# Exploring a minibinder's interface with a DUF2513 protein

The starting design is a 65-residue, three-helix minibinder set against a DUF2513 domain-containing protein from Oceanobacillus. Every structure and outcome here is computed, with no binding measurement behind it.

Target: MVINYFSLYQAVIETIETKKPGNGSELFNSLTDNQLIKTQRSNGISDKDLIDSALETVDNLLDDNLVKGKKVVTKDGNLYTFKGLTTSGHQYLASLEKPEFKEKVKQFLKEEGIPINPQSISKAIFQFLF

Starting design: SVEEGRNQLRSVFIKLLRTQGFTEKQERETMKEINKEIEKIYSEKELQEKINKVRFLILIYKEMQ

Predicted structure:
């Protein structure tokens, strides 16, 4: 099974906005009740893969300045603090909730054939961004 | 600023290409064409919209393979 990364990003960002977790422990406790996460577990995605992918998502959100907060690297893992979404984070969440762009790009790539390759990426870039 | 937005847009495009296994030569050649289009954009709002769309392309490709 392949992780639905749009759902994962949406779940993490929505949870930070609505539940206002202050740290990683609070975030992951709140994520266990998230319906998008439950759906992926019911589709057979392992807890380990979901946790690993959620941590990557958090790291990317902080790195891209979509979430306010800090990461402290320790020998026992990463400690996170969160202070909500940035303005860019709110805009990104709003865009994630509109599936039209995703579906149009997926259909285009499907019609270009399998496997996905650098030429299809170049075509998608110029078709949908420019 | 507009130029800060352009640099951020260049950065997310580079991230996209690298996650999809472009060689250094392919990245340079592709970025030349992308940069021509980025330099036509003078709106910070339009730049931010493009940045989010590139982030979506990254997720789409992760999701598909």
């Amino acid at each position: 099974m392949v992780i639905n990364y749009f759902s994962l990003y949406q779940a993490v960002i929505e949870t930070i906005e609505t539940k206002k977790p202050g740290n990683g422990s609070e975030l992951f406790n709140s994520l266990t009740d998230n319906q998008l996460i439950k759906t992926q577990r019911s589709n057979g995605i392992s807890d380990k893969d979901l946790i690993d992918s959620a941590l990557e998502t958090v790291d990317n959100l902080l790195d891209d300045n979509l979430v306010k907060g800090k990461k402290v690297v320790t020998k026992d893992g990463n400690l996170y603090t969160f202070k909500g979404l940035t303005t860019s984070g709110h805009q990104y969440l709003a865009s994630l909730e509109k599936p039209e762009f995703k579906e149009k790009v997926k259909q285009f790539l499907k019609e270009e054939g399998i496997p996905i390759n650098p030429q299809s990426i170049s075509k998608a870039i110029f078709q949908f961004l420019f | 600023s507009v130029e800060e937005g352009r640099n951020q847009l260049r950065s997310v495009f580079i991230k996209l290409l690298r996650t999809q296994g472009f060689t250094e030569k392919q990245e340079r050649e592709t970025m030349k064409e992308i940069n021509k289009e980025i330099e036509k954009i003078y709106s910070e709002k339009e730049l931010q919209e493009k940045i989010n769309k590139v982030r979506f392309l990254i997720l789409i490709y992760k999701e598909m393979q």

The binder's third helix lies across a largely hydrophobic face formed by target Phe6, Tyr92, Leu96, Phe101 and Val105, with salt bridges around the rim. Its first two helices cover target Ile121, Ile125, Phe126 and Phe130. Each mutant is built on, and compared with, the best design so far: the incumbent.

## Mutant 1

The binder with p.Phe22Trp/p.Met64Lys is predicted to underperform the incumbent badly, with no reliable docking. Binder loop residue Phe22 had rested on target Pro118, and Met64 on target Lys106 and Leu109. Placing a positive charge beside that lysine and leucine is a plausible culprit.

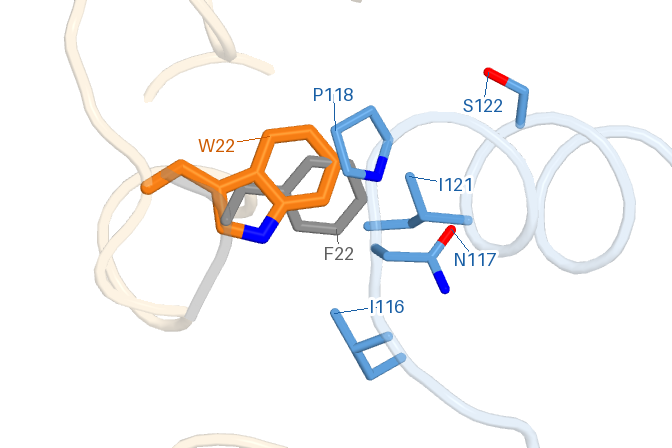
The p.Phe22Trp swap near target Pro118 and Ile121, with the old side chain gray, the new one orange and target residues blue. Here and below, any dashes link polar atoms that lie close in one sampled model; some don't hold up in repeat predictions, and the text doesn't count them.

## Mutant 2

Assessed by prediction, p.Lys15Tyr/p.Thr30Glu/p.Leu59Pro falls far below the incumbent and finds no settled placement. Binder Lys15 and Thr30 only grazed the target, whereas Leu59 lay against target Phe6 and Tyr9. Proline, lacking a backbone amide hydrogen, probably disrupts the third helix.

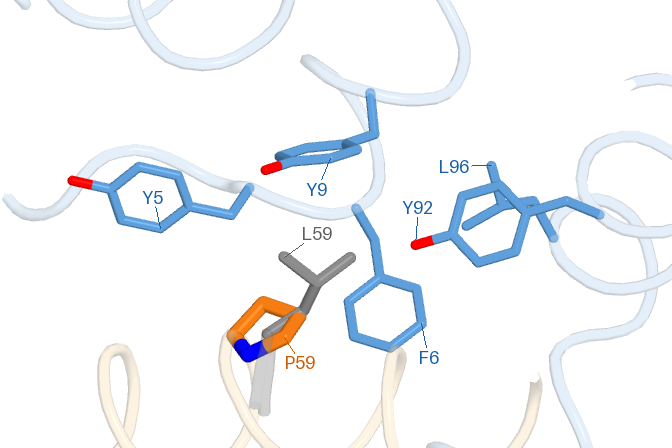
The p.Leu59Pro swap, overlaid on the earlier pose, near target Phe6 and Tyr9.

## Mutant 3

For this binder, p.Arg55Phe/p.Leu59Val/p.Ile60Leu severely hinders predicted binding, leaving the pose uncertain. Phenylalanine cannot replace binder Arg55's salt bridge to target Asp64, and the other swaps reshape the side chains against target Phe6. Any of them could contribute.

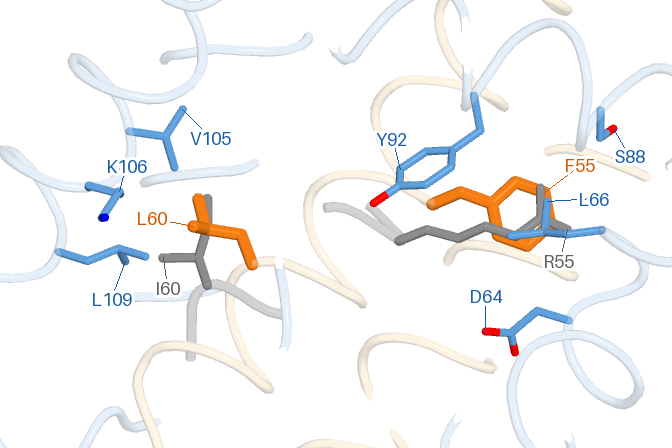
The p.Ile60Leu/p.Arg55Phe swaps near target Asp64, Tyr92 and Val105.

## Mutant 4

With p.Glu33Asp/p.Phe56Gln, modelled association improves greatly, and this becomes the incumbent. Binder Gln56 gives up phenylalanine's contact with target Tyr92 but keeps Phe6, Leu96 and Phe101, and adds hydrogen bonds to the side chain and backbone of Ser95. That suggests a greasy pocket with a polar edge worth satisfying.

On the second helix, binder Asp33 settles against target Phe126, which glutamate only brushed, so the credit may be shared. The gain comes despite losing binder Arg55's salt bridge.

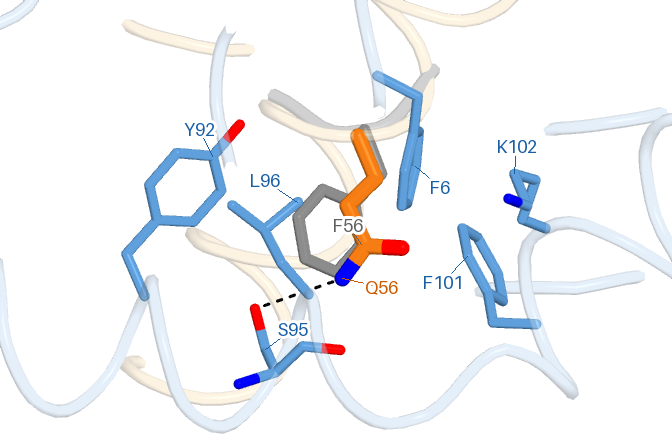
The p.Phe56Gln swap among target Phe6, Ser95, Leu96 and Phe101.

## Mutant 5

The p.Lys53Met/p.Leu59Val/p.Ile60Tyr variant is one to drop, with far weaker predicted binding. Binder Met53 and Val59 keep their predecessors' partners, but Tyr60 leaves isoleucine's niche among target Phe6, Lys102 and Val105 for Leu109. Binder Gln56 also loses its bond to target Ser95's backbone. The ring may not fit.

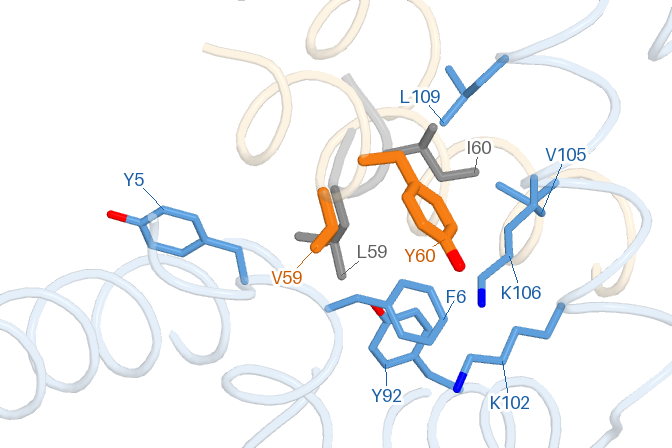
The p.Leu59Val/p.Ile60Tyr swaps near target Phe6, Val105 and Leu109.

## Mutant 6

The binder with p.Gln56Asp/p.Leu57Asn is expected to trail the incumbent by a wide margin, and no dependable complex emerges. Aspartate is shorter than glutamine, charged, and unable to donate its hydrogen bonds. Asparagine replaces a leucine against target Phe101 and Val105. Both seem ill suited to oily surroundings.

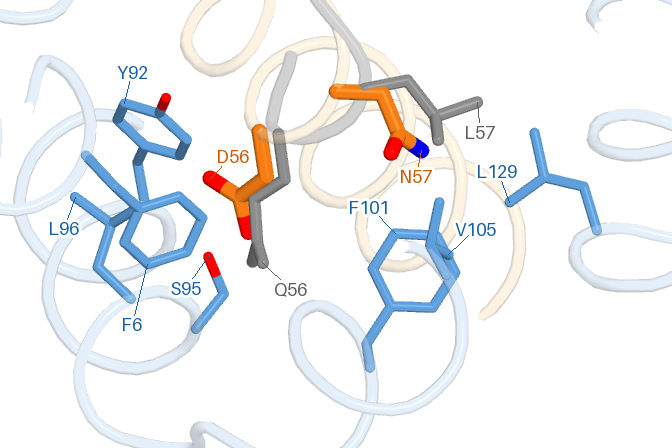
The p.Gln56Asp/p.Leu57Asn swaps, overlaid on the earlier pose, near target Ser95, Phe101 and Val105.

## Mutant 7

Assessed computationally, p.Leu16Asp/p.Ile34Tyr/p.Ile38Met does far worse than the incumbent, without a convincing pose. Binder Leu16 and Ile34 both covered target Ile125, with Ile34 also reaching Phe126 and Phe130; Ile38 was marginal. Added charge and bulk could each spoil this hydrophobic patch.

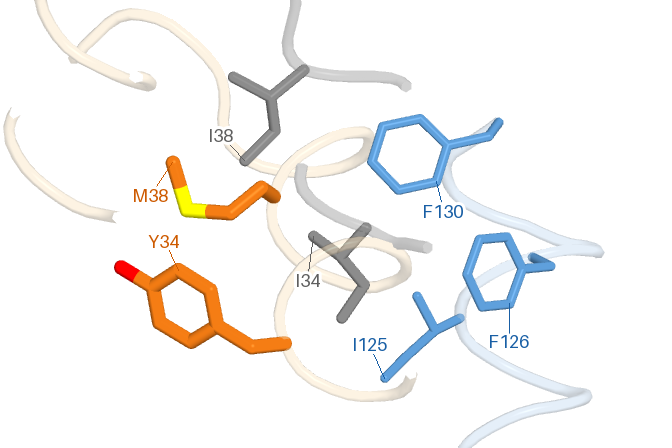
The p.Ile34Tyr/p.Ile38Met swaps, overlaid on the earlier pose, beside target Ile125, Phe126 and Phe130.

## Mutant 8

For this binder, p.Glu37Gln/p.Leu59Phe/p.Ile60Val sharply lowers predicted binding. Binder Gln37 keeps the same neighbours and Phe59 adds target Tyr5, but the smaller Val60 lets go of target Phe6 and Val105. Binder Glu63 also loses target Asn4 and Tyr5, including a backbone hydrogen bond, suggesting that the helix end sits less well.

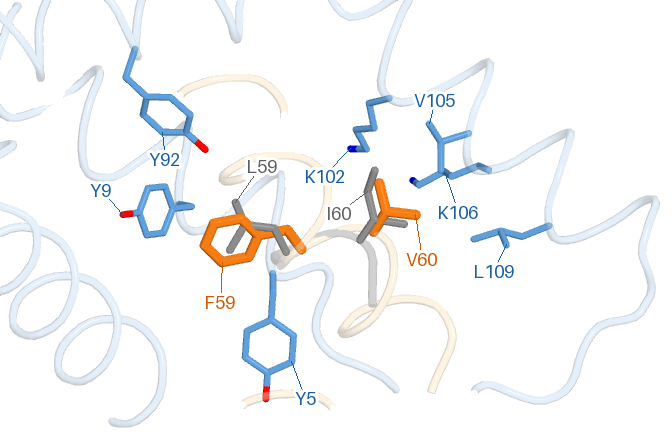
The p.Leu59Phe/p.Ile60Val swaps near target Tyr5, Tyr9 and Val105.

## Mutant 9

With p.Glu37Ile/p.Lys62Leu/p.Met64Phe, modelled association deteriorates steeply. Binder Leu62 still touches target Tyr5 but forfeits lysine's salt bridge to Glu56. Binder Ile37 holds its contacts and Phe64 adds target Ile114, yet binder Asp33 and Ile34 lose target Phe126. Extra hydrophobicity apparently fails to compensate.

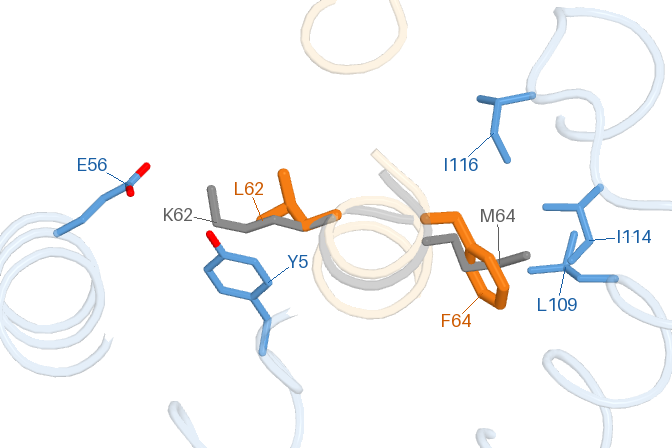
The p.Met64Phe/p.Lys62Leu swaps near target Tyr5, Glu56 and Ile114.

## Mutant 10

The p.Phe22Leu/p.Ile60Phe/p.Tyr61Trp variant is set aside, predicted to bind far worse. Binder Leu22 preserves the loop's contacts, and Phe60 trades target Lys102 for Lys106. Binder Trp61 abandons target Leu109, Ile116 and Ile121 for Ile114, while binder Glu63 loses its salt bridge to target Lys106. The larger side chains may crowd this stretch.

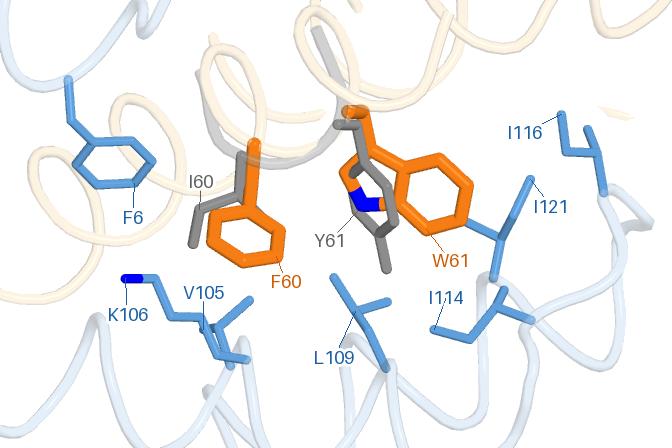
The p.Ile60Phe/p.Tyr61Trp swaps near target Val105, Ile114 and Ile121.

## Mutant 11

The binder with p.Phe22Trp/p.Glu24Lys/p.Tyr61Leu is predicted to outbind the incumbent, and replaces it. Binder Trp22 keeps target Pro118 and Ile121, and position 24 makes no lasting contact before or after. Binder Leu61 releases target Leu109 but holds Ile116 and Ile121.

Binder Met64 gains target Lys106 and Lys110, although binder Leu57 loosens from target Phe101 and Val105. A compact residue at 61 may let the helix end settle, but no swap is isolated. Tryptophan's acceptance here strengthens the suspicion against Lys64 in mutant 1.

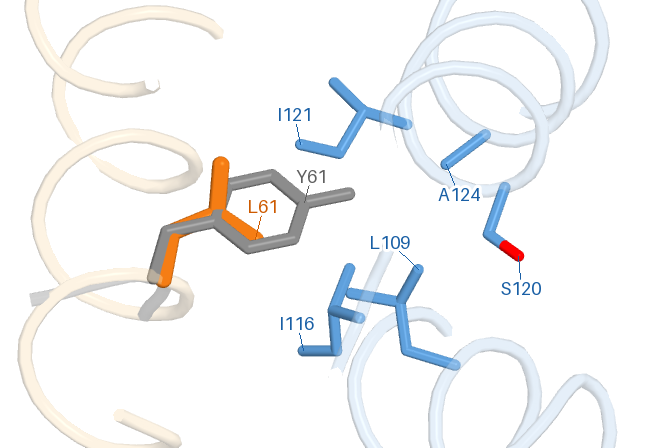
The p.Tyr61Leu swap beside target Leu109, Ile116 and Ile121.

## Mutant 12

Assessed in the model, p.Phe13Asp/p.Lys15Arg/p.Leu17Tyr underperforms the incumbent. Binder Arg15 preserves the salt bridge that Lys15 now makes with target Asp64, and Tyr17 moves against target Ile125. Binder Asp13, however, only skims Ile125, whereas phenylalanine covered target Ile125, Leu129 and Phe130. Losing that cover is the likeliest cost.

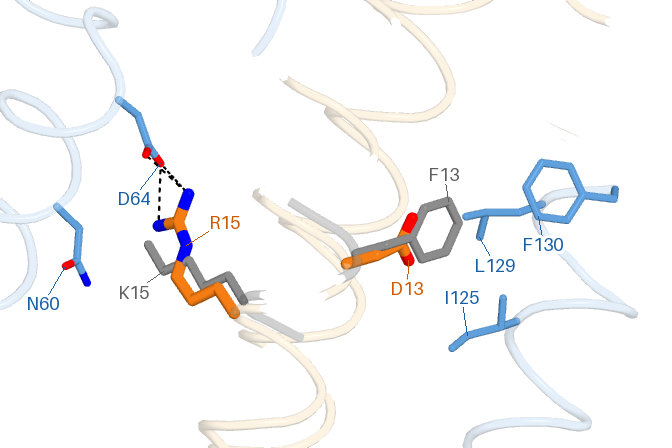
The p.Phe13Asp/p.Lys15Arg swaps near target Asp64, Ile125, Leu129 and Phe130.

## Mutant 13

For this binder, p.Trp22Phe/p.Gln56Phe hinders predicted binding. Both swaps restore starting residues. The loop keeps its partners, while binder Phe56 regains target Tyr92 but cannot hydrogen-bond to Ser95. This agrees with mutant 4 in favouring glutamine, though tryptophan's removal may also count.

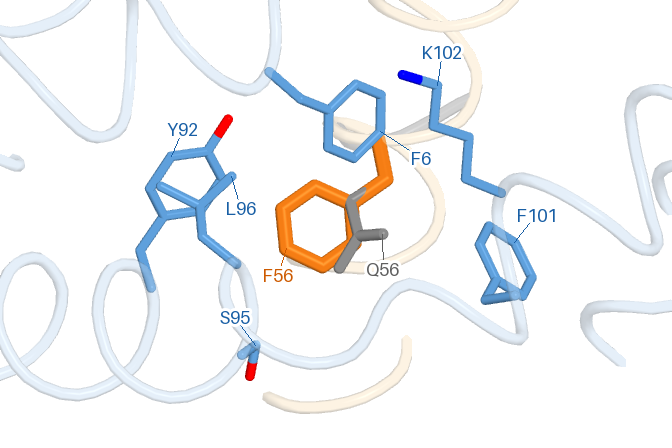
The p.Gln56Phe swap among target Phe6, Tyr92, Ser95 and Phe101.

## Mutant 14

With p.Thr30Val/p.Asn52Tyr, predicted association deteriorates greatly. Binder position 30 stays peripheral, but Tyr52 loses asparagine's contact with target Tyr92 and finds no stable substitute. A helical turn away, binder Gln56 loses target Phe6 and its bond to Ser95's backbone, so the bulky ring may unseat it.

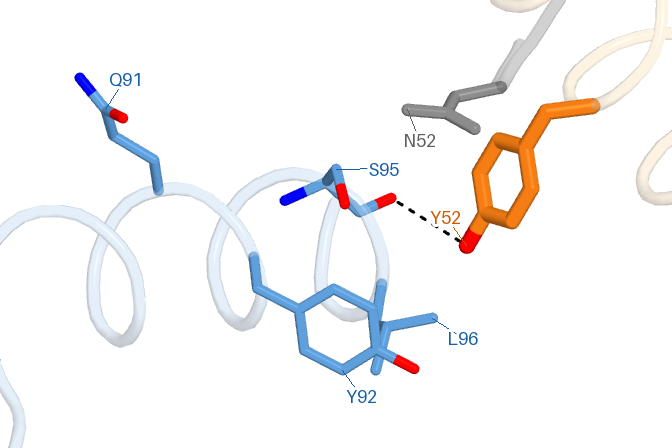
The p.Asn52Tyr swap near target Gln91, Tyr92 and Ser95.

## Mutant 15

The p.Phe13Leu/p.Lys53Phe variant is dropped, with weaker expected binding. Binder Leu13 retains target Ile125 and Leu129 but misses Phe130, again suggesting that phenylalanine's reach matters. Binder Phe53 meets target Phe101 and Leu129 just as lysine did, so its contacts explain little.

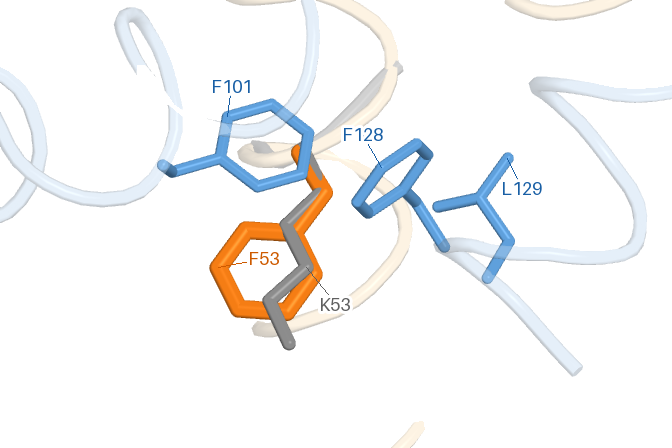
The p.Lys53Phe swap beside target Phe101 and Leu129.

## Mutant 16

The binder with p.Lys50Phe/p.Leu57Asn/p.Lys62Ile is predicted to fall far short of the incumbent, with no trustworthy docking. The swaps remove binder Lys50, which hydrogen-bonded to target Leu129's backbone, and binder Lys62, which paired with target Glu56. Binder Leu57 touched the target only lightly, but asparagine is a poorer helix former and faces hydrophobic neighbours there. The causes cannot be separated.

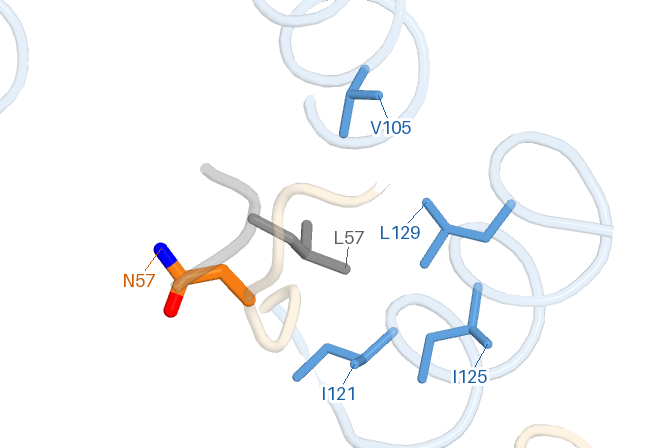
The p.Leu57Asn swap, overlaid on the earlier pose, near target Val105, Ile125 and Leu129.

## What this target wants

The best design is mutant 11, carrying p.Phe22Trp/p.Glu24Lys/p.Glu33Asp/p.Phe56Gln/p.Tyr61Leu. Its interface is confidently modelled, and its predicted binding is far better than the starting design's.

Final design: SVEEGRNQLRSVFIKLLRTQGWTKKQERETMKDINKEIEKIYSEKELQEKINKVRQLILILKEMQ

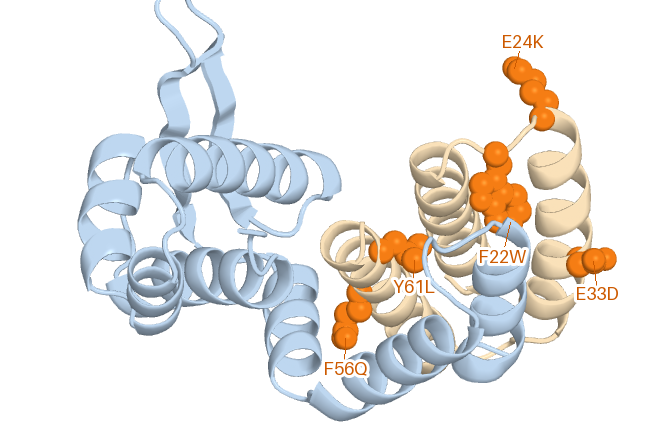
The final complex, with the target pale blue, the binder pale orange and side chains that differ from the start as orange spheres.

Since swaps always came in groups, preferences at single positions are inferences. Along the binder's third helix, the predictions favour a neutral hydrogen-bonding glutamine at 56 for target Ser95, with compact Asn52 nearby. They favour medium aliphatic side chains around it: Leu59 and Ile60 against target Phe6, Leu61 against target Ile116 and Ile121, and flexible Met64 against target Leu109.

On the other helices, they favour hydrophobic cover of target Ile125, Phe126 and Phe130, shared among binder Phe13, Leu16 and Ile34, with Asp33 alongside. Binder Trp22 suits target Pro118. At the rim, they favour keeping binder Lys15 and Arg55 for target Asp64, Lys62 for target Glu56, Glu63 for target Lys106, and Lys50 for the backbone of target Leu129.

The predictions argue against proline in the third helix, bulky rings at binder 52 or 60, tryptophan at 61, asparagine at 57, new charges on hydrophobic patches, and trading the rim's charged residues for greasy ones.